# Helix packing and strand pairing on a hydrolase domain

The binder covers a largely hydrophobic surface, formed by a helix and the neighboring β-strands, on an AB hydrolase-1 domain-containing protein from Pseudomonadota. Every structure and outcome here is computed, and none is measured.

Target sequence: MQAILVHGMGRTPLSMLLLARRLRAKGIEPALFGYSAALEGWERCRTRLRRFIEMRLSDGNFVAIGHSLGCVLIRAVAADLQIKPRACFFLAPPAVEPHVA

Starting 66-residue minibinder: MKISPKDVLYIIIQILKSMPEDEIDLEYIDSDGNELINKADKKKETAKEFKKRIIKEAKKRGVKMD

The binder's first helix lays V8, L9, I11, I12 and I15 on a patch that includes target L19, L23, I65 and F89. Its first strand forms backbone hydrogen bonds with target C88, F90 and A92. Each mutant is built from and compared with the current lead, initially this starting design.

## The paired strand and its surroundings

My read on L26R is a probable loss in predicted affinity. The binder's strand leucine only grazes target F90 and L91, and the mutant cannot be placed reliably. A charge may be unwelcome beside these nonpolar residues.

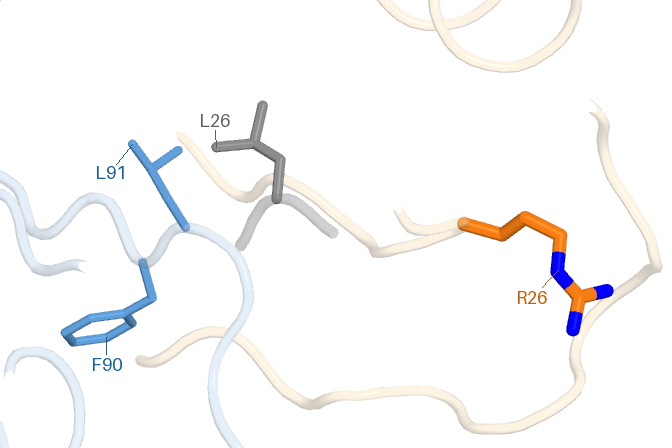
L26R overlaid on the earlier pose near target F90 and L91, with the old side chain gray, the new one orange and target residues blue. Only one of the repeated predictions is pictured each time, with dashes for its possible hydrogen bonds; the text follows the consensus of the predictions, so the two can differ.

Introducing S4Q+Y28D is predicted to lower binding. Binder S4, in a loop, has little contact, whereas Y28 rests on target A87 and F89. No dependable pose emerges. Trading that ring for a carboxylate plausibly hurts, although the two effects cannot be separated.

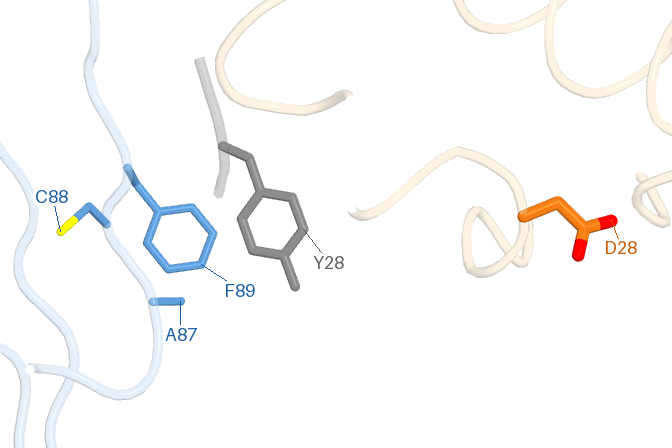
Y28D overlaid on the earlier pose near target A87, C88 and F89.

Once L26M+E27Y is made, the binder is expected to grip about as tightly as the current lead. Methionine reaches target L91, while tyrosine keeps the contacts with target F90 and P93 but loses the salt bridge to R75. Gains and losses may cancel, and the pair is not kept.

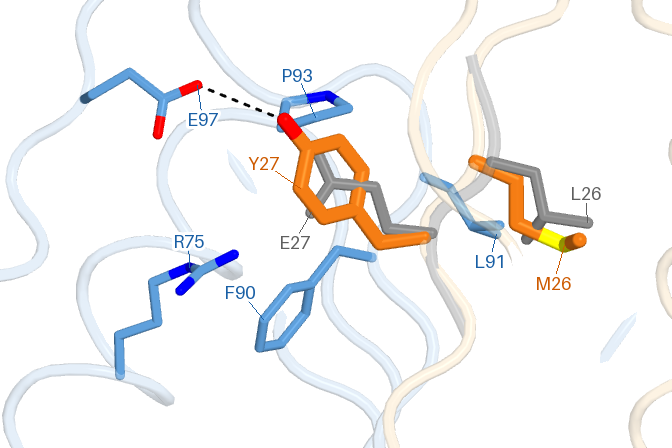
L26M+E27Y near target R75, F90, L91 and P93.

I15Q+E49Q: no real change in predicted binding. Binder I15 touches target L18, L19 and R22; glutamine keeps L19 and hydrogen-bonds to the target's S15 backbone, perhaps compensating for lost packing. Binder position 49, in the second helix, has no lasting contact. The starting design remains the current lead.

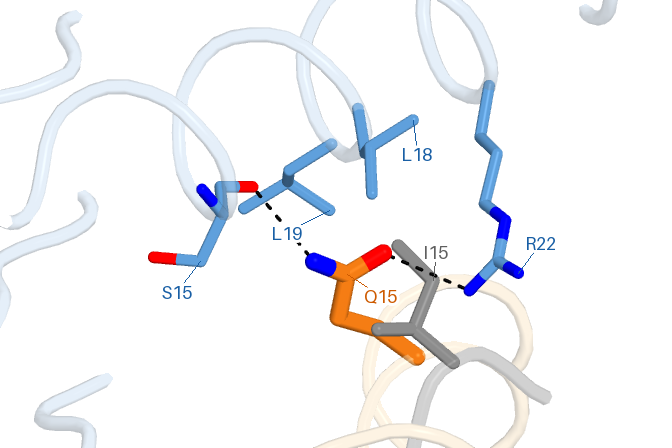
I15Q near target S15, L18, L19 and R22.

For the I3P+E27I mutant, predicted affinity improves. The loop proline keeps target I28 but releases M1 and G27. The strand isoleucine retains target F90 and P93, and binder E35 takes over the salt bridge to target R75. Binder I29 also gains packing on target C88 and F90, so a better-seated strand may contribute. Both substitutions enter the current lead.

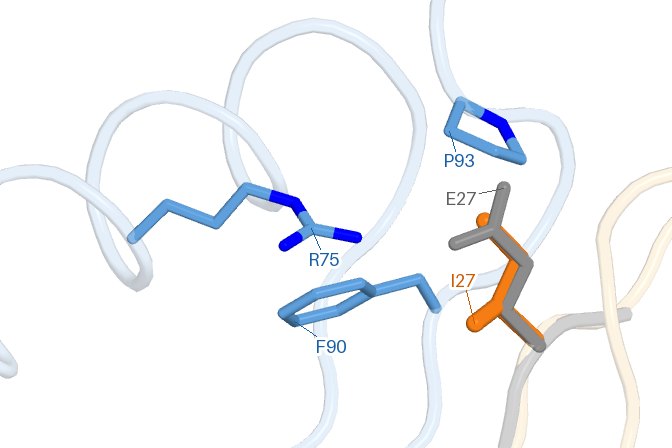
E27I near target R75, F90 and P93.

Assuming the binder acquires I27T+I54L, the modelled complex is more stable. Threonine, a β-branched residue suited to strands, keeps its contacts with target F90 but leaves P93. Binder position 54 lies off the interface. Binder L16, I12 and L26 gain contacts with target L91, I65 and F89, respectively, which may outweigh losses elsewhere. Both substitutions carry forward.

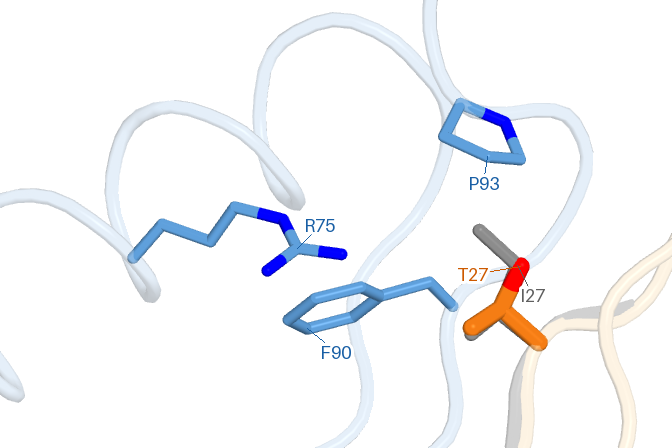
I27T near target R75, F90 and P93.

## Where the binder's helix meets its strand

I read V8K+T27Y as a large loss in predicted affinity. Binder V8 sits against target L23 and F89, while binder T27 pairs with target F90. The mutant has no trustworthy pose. Burying lysine is a likely cost, though the bulky tyrosine may contribute.

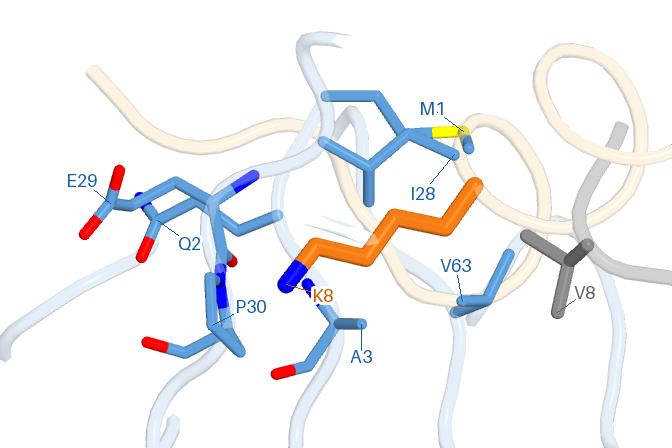
V8K overlaid on the earlier pose near target M1, I28 and V63.

Introducing I12L+D25K is expected to lower binding sharply. The helix leucine exchanges target I65 for L91, which binder L16 no longer touches. Lysine lies against target A92 and P93 but lacks aspartate's backbone hydrogen bond to A92. Either altered packing or a frayed strand end could be responsible.

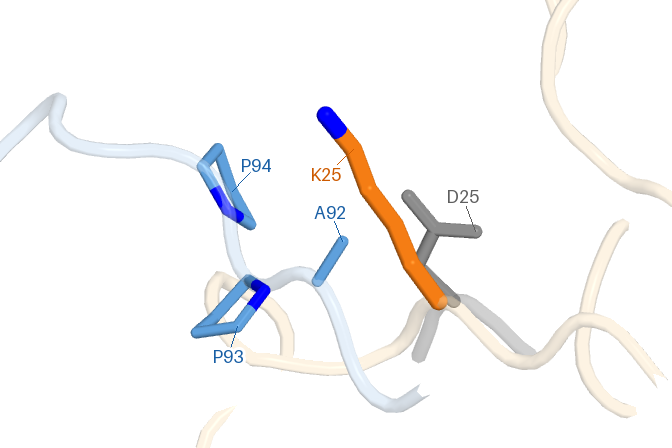
D25K near target A92, P93 and P94.

With L26A+Y28M in place, the predicted grip is far looser than the current lead's. Both original strand residues touch target F89; methionine still does, but alanine falls short. Binder I12 also loses target I65, and binder L16 loses target L91, suggesting that bulk on the strand supports the helix.

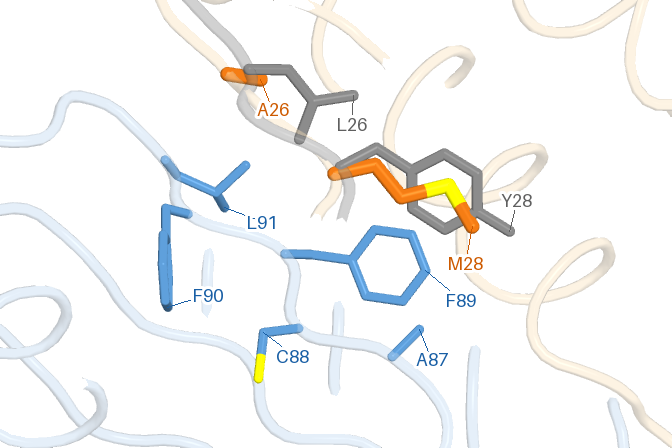
L26A+Y28M near target A87, F89, F90 and L91.

S4G+Y10R: a worse binder, by prediction. Binder position 4 skims target M1 and R86 either way, and helix position 10 has no persistent contact, so local contacts explain little. Farther off, binder D25 and L26 lose their packing on target A92 and F89.

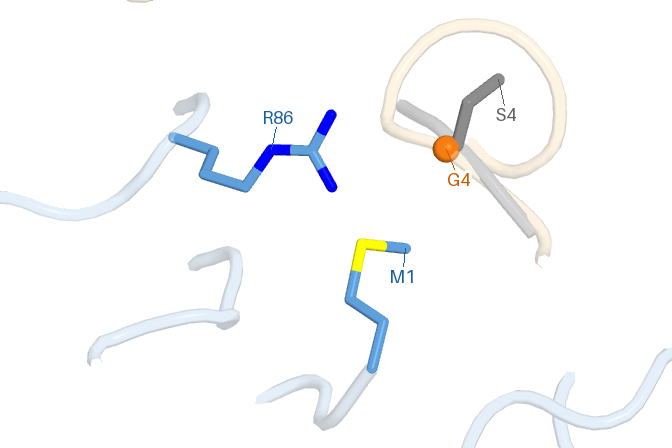
S4G near target M1 and R86.

## Along the strand edge

For the T27E mutant, computed affinity declines. Glutamate restores the salt bridge to target R75 and contact with P93, yet binder L16, D25 and L26 lose packing. This single substitution shows that threonine is preferred here, perhaps because β-branching holds the strand in a better shape. An added salt bridge need not help.

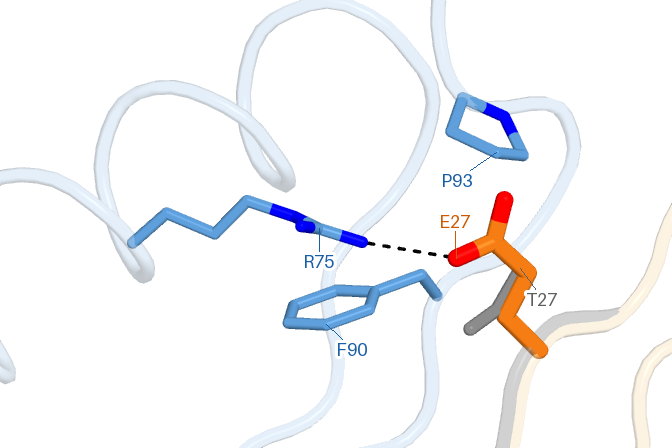
T27E near target R75, F90 and P93.

If the binder acquires D30Y, the complex is predicted to be much less stable. The strand-end aspartate merely brushes target R86. Tyrosine gains packing and a backbone hydrogen bond with target C88, but the binder shifts and loses contacts with target I65, F89 and L91. The local gain appears to cost central packing.

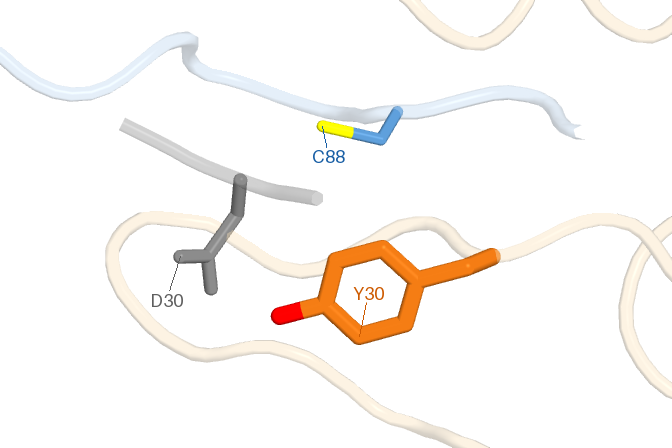
D30Y near target C88, with the old binder overlaid on the new pose.

My reading of D7E+D25E is a steep drop in predicted affinity. Binder position 7, in the helix, stays marginal near target I28, and binder position 25 keeps its hydrogen bond and packing with target A92. The contacts do not explain why such conservative changes cost so much.

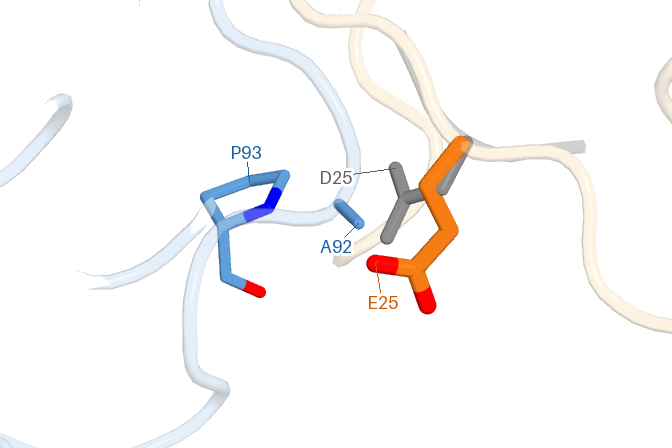
D25E near target A92 and P93.

## The first helix and the loop before it

Introducing V8A+I15L lowers modelled binding. Alanine keeps target F89 but loses L23, while leucine keeps target L19 but loses L18 and R22. Thinner coverage of the target's helix is a reasonable explanation, though glutamine at binder position 15 sheds the same contacts without evident cost, possibly thanks to its hydrogen bond.

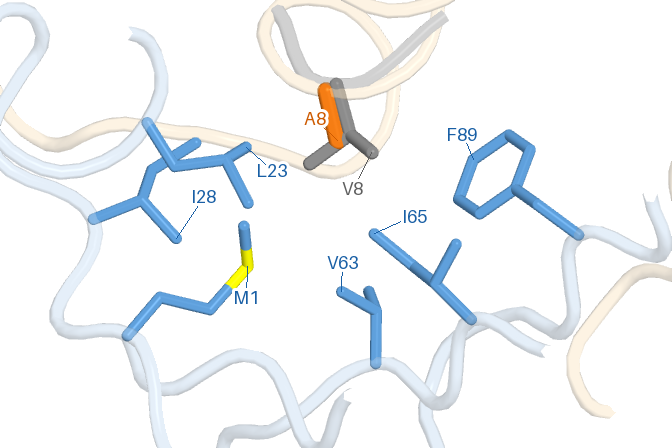
V8A near target L23, V63, I65 and F89.

Once S4M+T27Y is made, the expected grip is far looser. Methionine makes no lasting contact, while tyrosine keeps target F90 and adds P93. The binder moves, pulling its P3 off target I28 and its P5 off target R86 and A87. Tyrosine is tolerated in the earlier L26M+E27Y mutant, so the cause may be the methionine or the changed background.

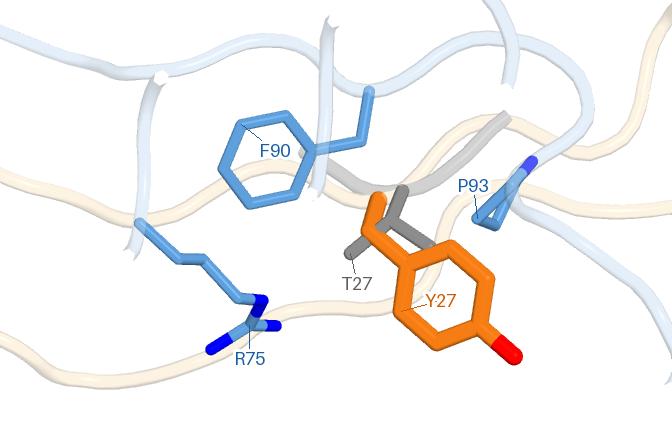
T27Y near target R75, F90 and P93.

P5L: a better binder, as computed. At the start of the binder's helix, leucine touches target R86 and A87 just as proline does. Elsewhere, binder I12, M19 and Y28 gain target L91, S15 and A87, respectively, although binder L26 leaves target F89. The larger side chain may seat the helix better. P5L joins the current lead.

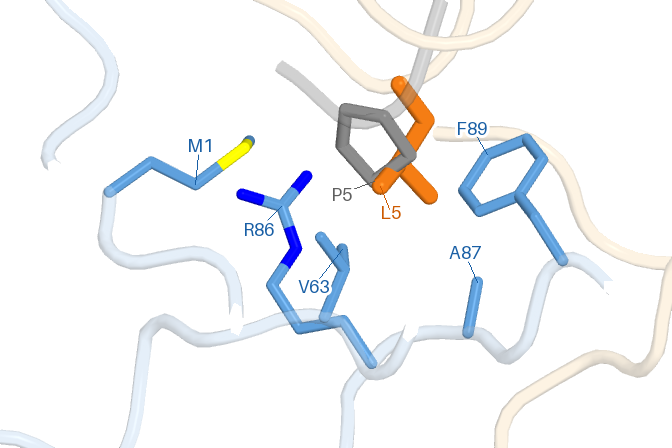
P5L near target V63, R86, A87 and F89.

## The flanks of the interface

For the D30Q mutant, predicted affinity declines steeply. Both side chains hardly reach target R86, and the small contact changes elsewhere do not explain the drop. Since tyrosine also fares badly here, aspartate may stabilize the binder's own adjoining loop.

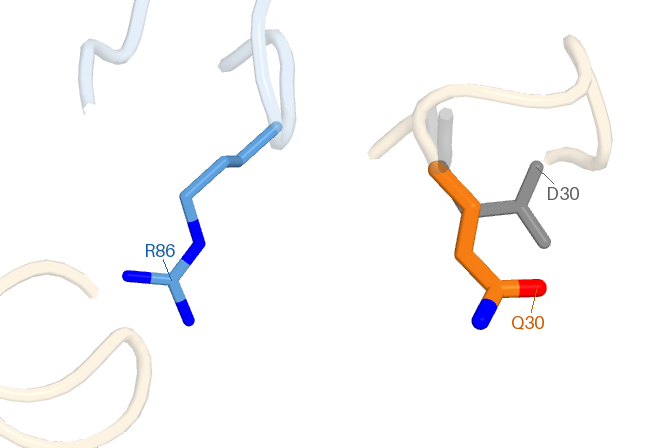
D30Q near target R86.

Assuming the binder takes on M19F+Y28I, the computed complex is far less stable. The loop phenylalanine keeps target S15 and adds H67 and L91, while the strand isoleucine keeps target F89 but loses A87. Losing tyrosine may outweigh the new contacts, or the added ring may fit poorly.

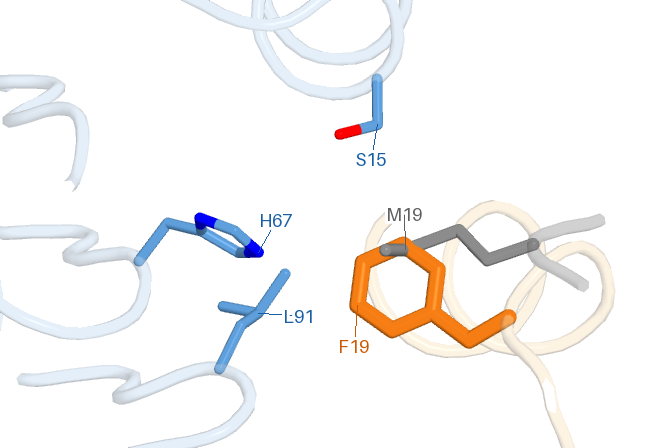
M19F near target S15, H67 and L91.

My read on L5E+L9Y is a large loss in expected affinity. Binder L5 rests on target R86 and A87, and binder L9 on target F89. Neither replacement holds a contact, and the binder shifts. Charge and extra bulk probably suit this helix face poorly, though neither is tested alone.

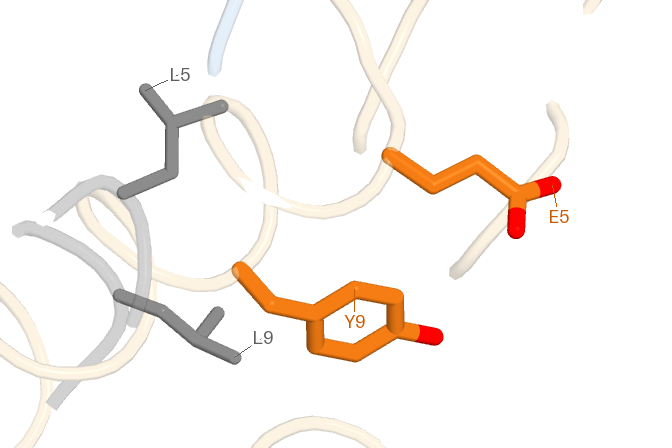
L5E+L9Y, with the old binder overlaid on the new pose and no target residue close enough to draw.

## The whole interface

The best design carries I3P+P5L+E27T+I54L. It is predicted to bind far better than the starting design, and its interface is modelled with confidence.

Final sequence: MKPSLKDVLYIIIQILKSMPEDEIDLTYIDSDGNELINKADKKKETAKEFKKRLIKEAKKRGVKMD

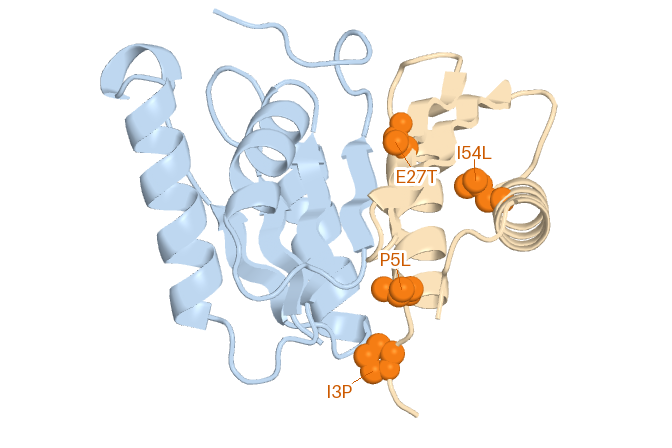
The final complex, with the target pale blue, the binder pale orange and side chains that differ from the start as orange spheres.

The predictions favor an aliphatic helix face. Binder L5, V8, L9, I11, I12, I15 and L16 cover the target's helix around L19 and L23 and its sheet around I65, A87, F89 and L91. Leucine is preferred to proline at binder position 5, and position 15 appears to tolerate a hydrogen-bonding glutamine.

They also favor continuous backbone pairing of binder D25, T27, I29 and S31 with target A92, F90, C88 and R86. On the binder, threonine suits position 27 better than glutamate, and E35 can supply the salt bridge to target R75. Binder position 26 does best with a sizable nonpolar residue, 28 with tyrosine, and 25 and 30 with aspartate, although the evidence for 25 and 28 comes only from paired substitutions.

The predictions argue against placing charges or much smaller side chains on the hydrophobic face, replacing binder D30, and gaining a local contact at the expense of the overall fit of helix and strand.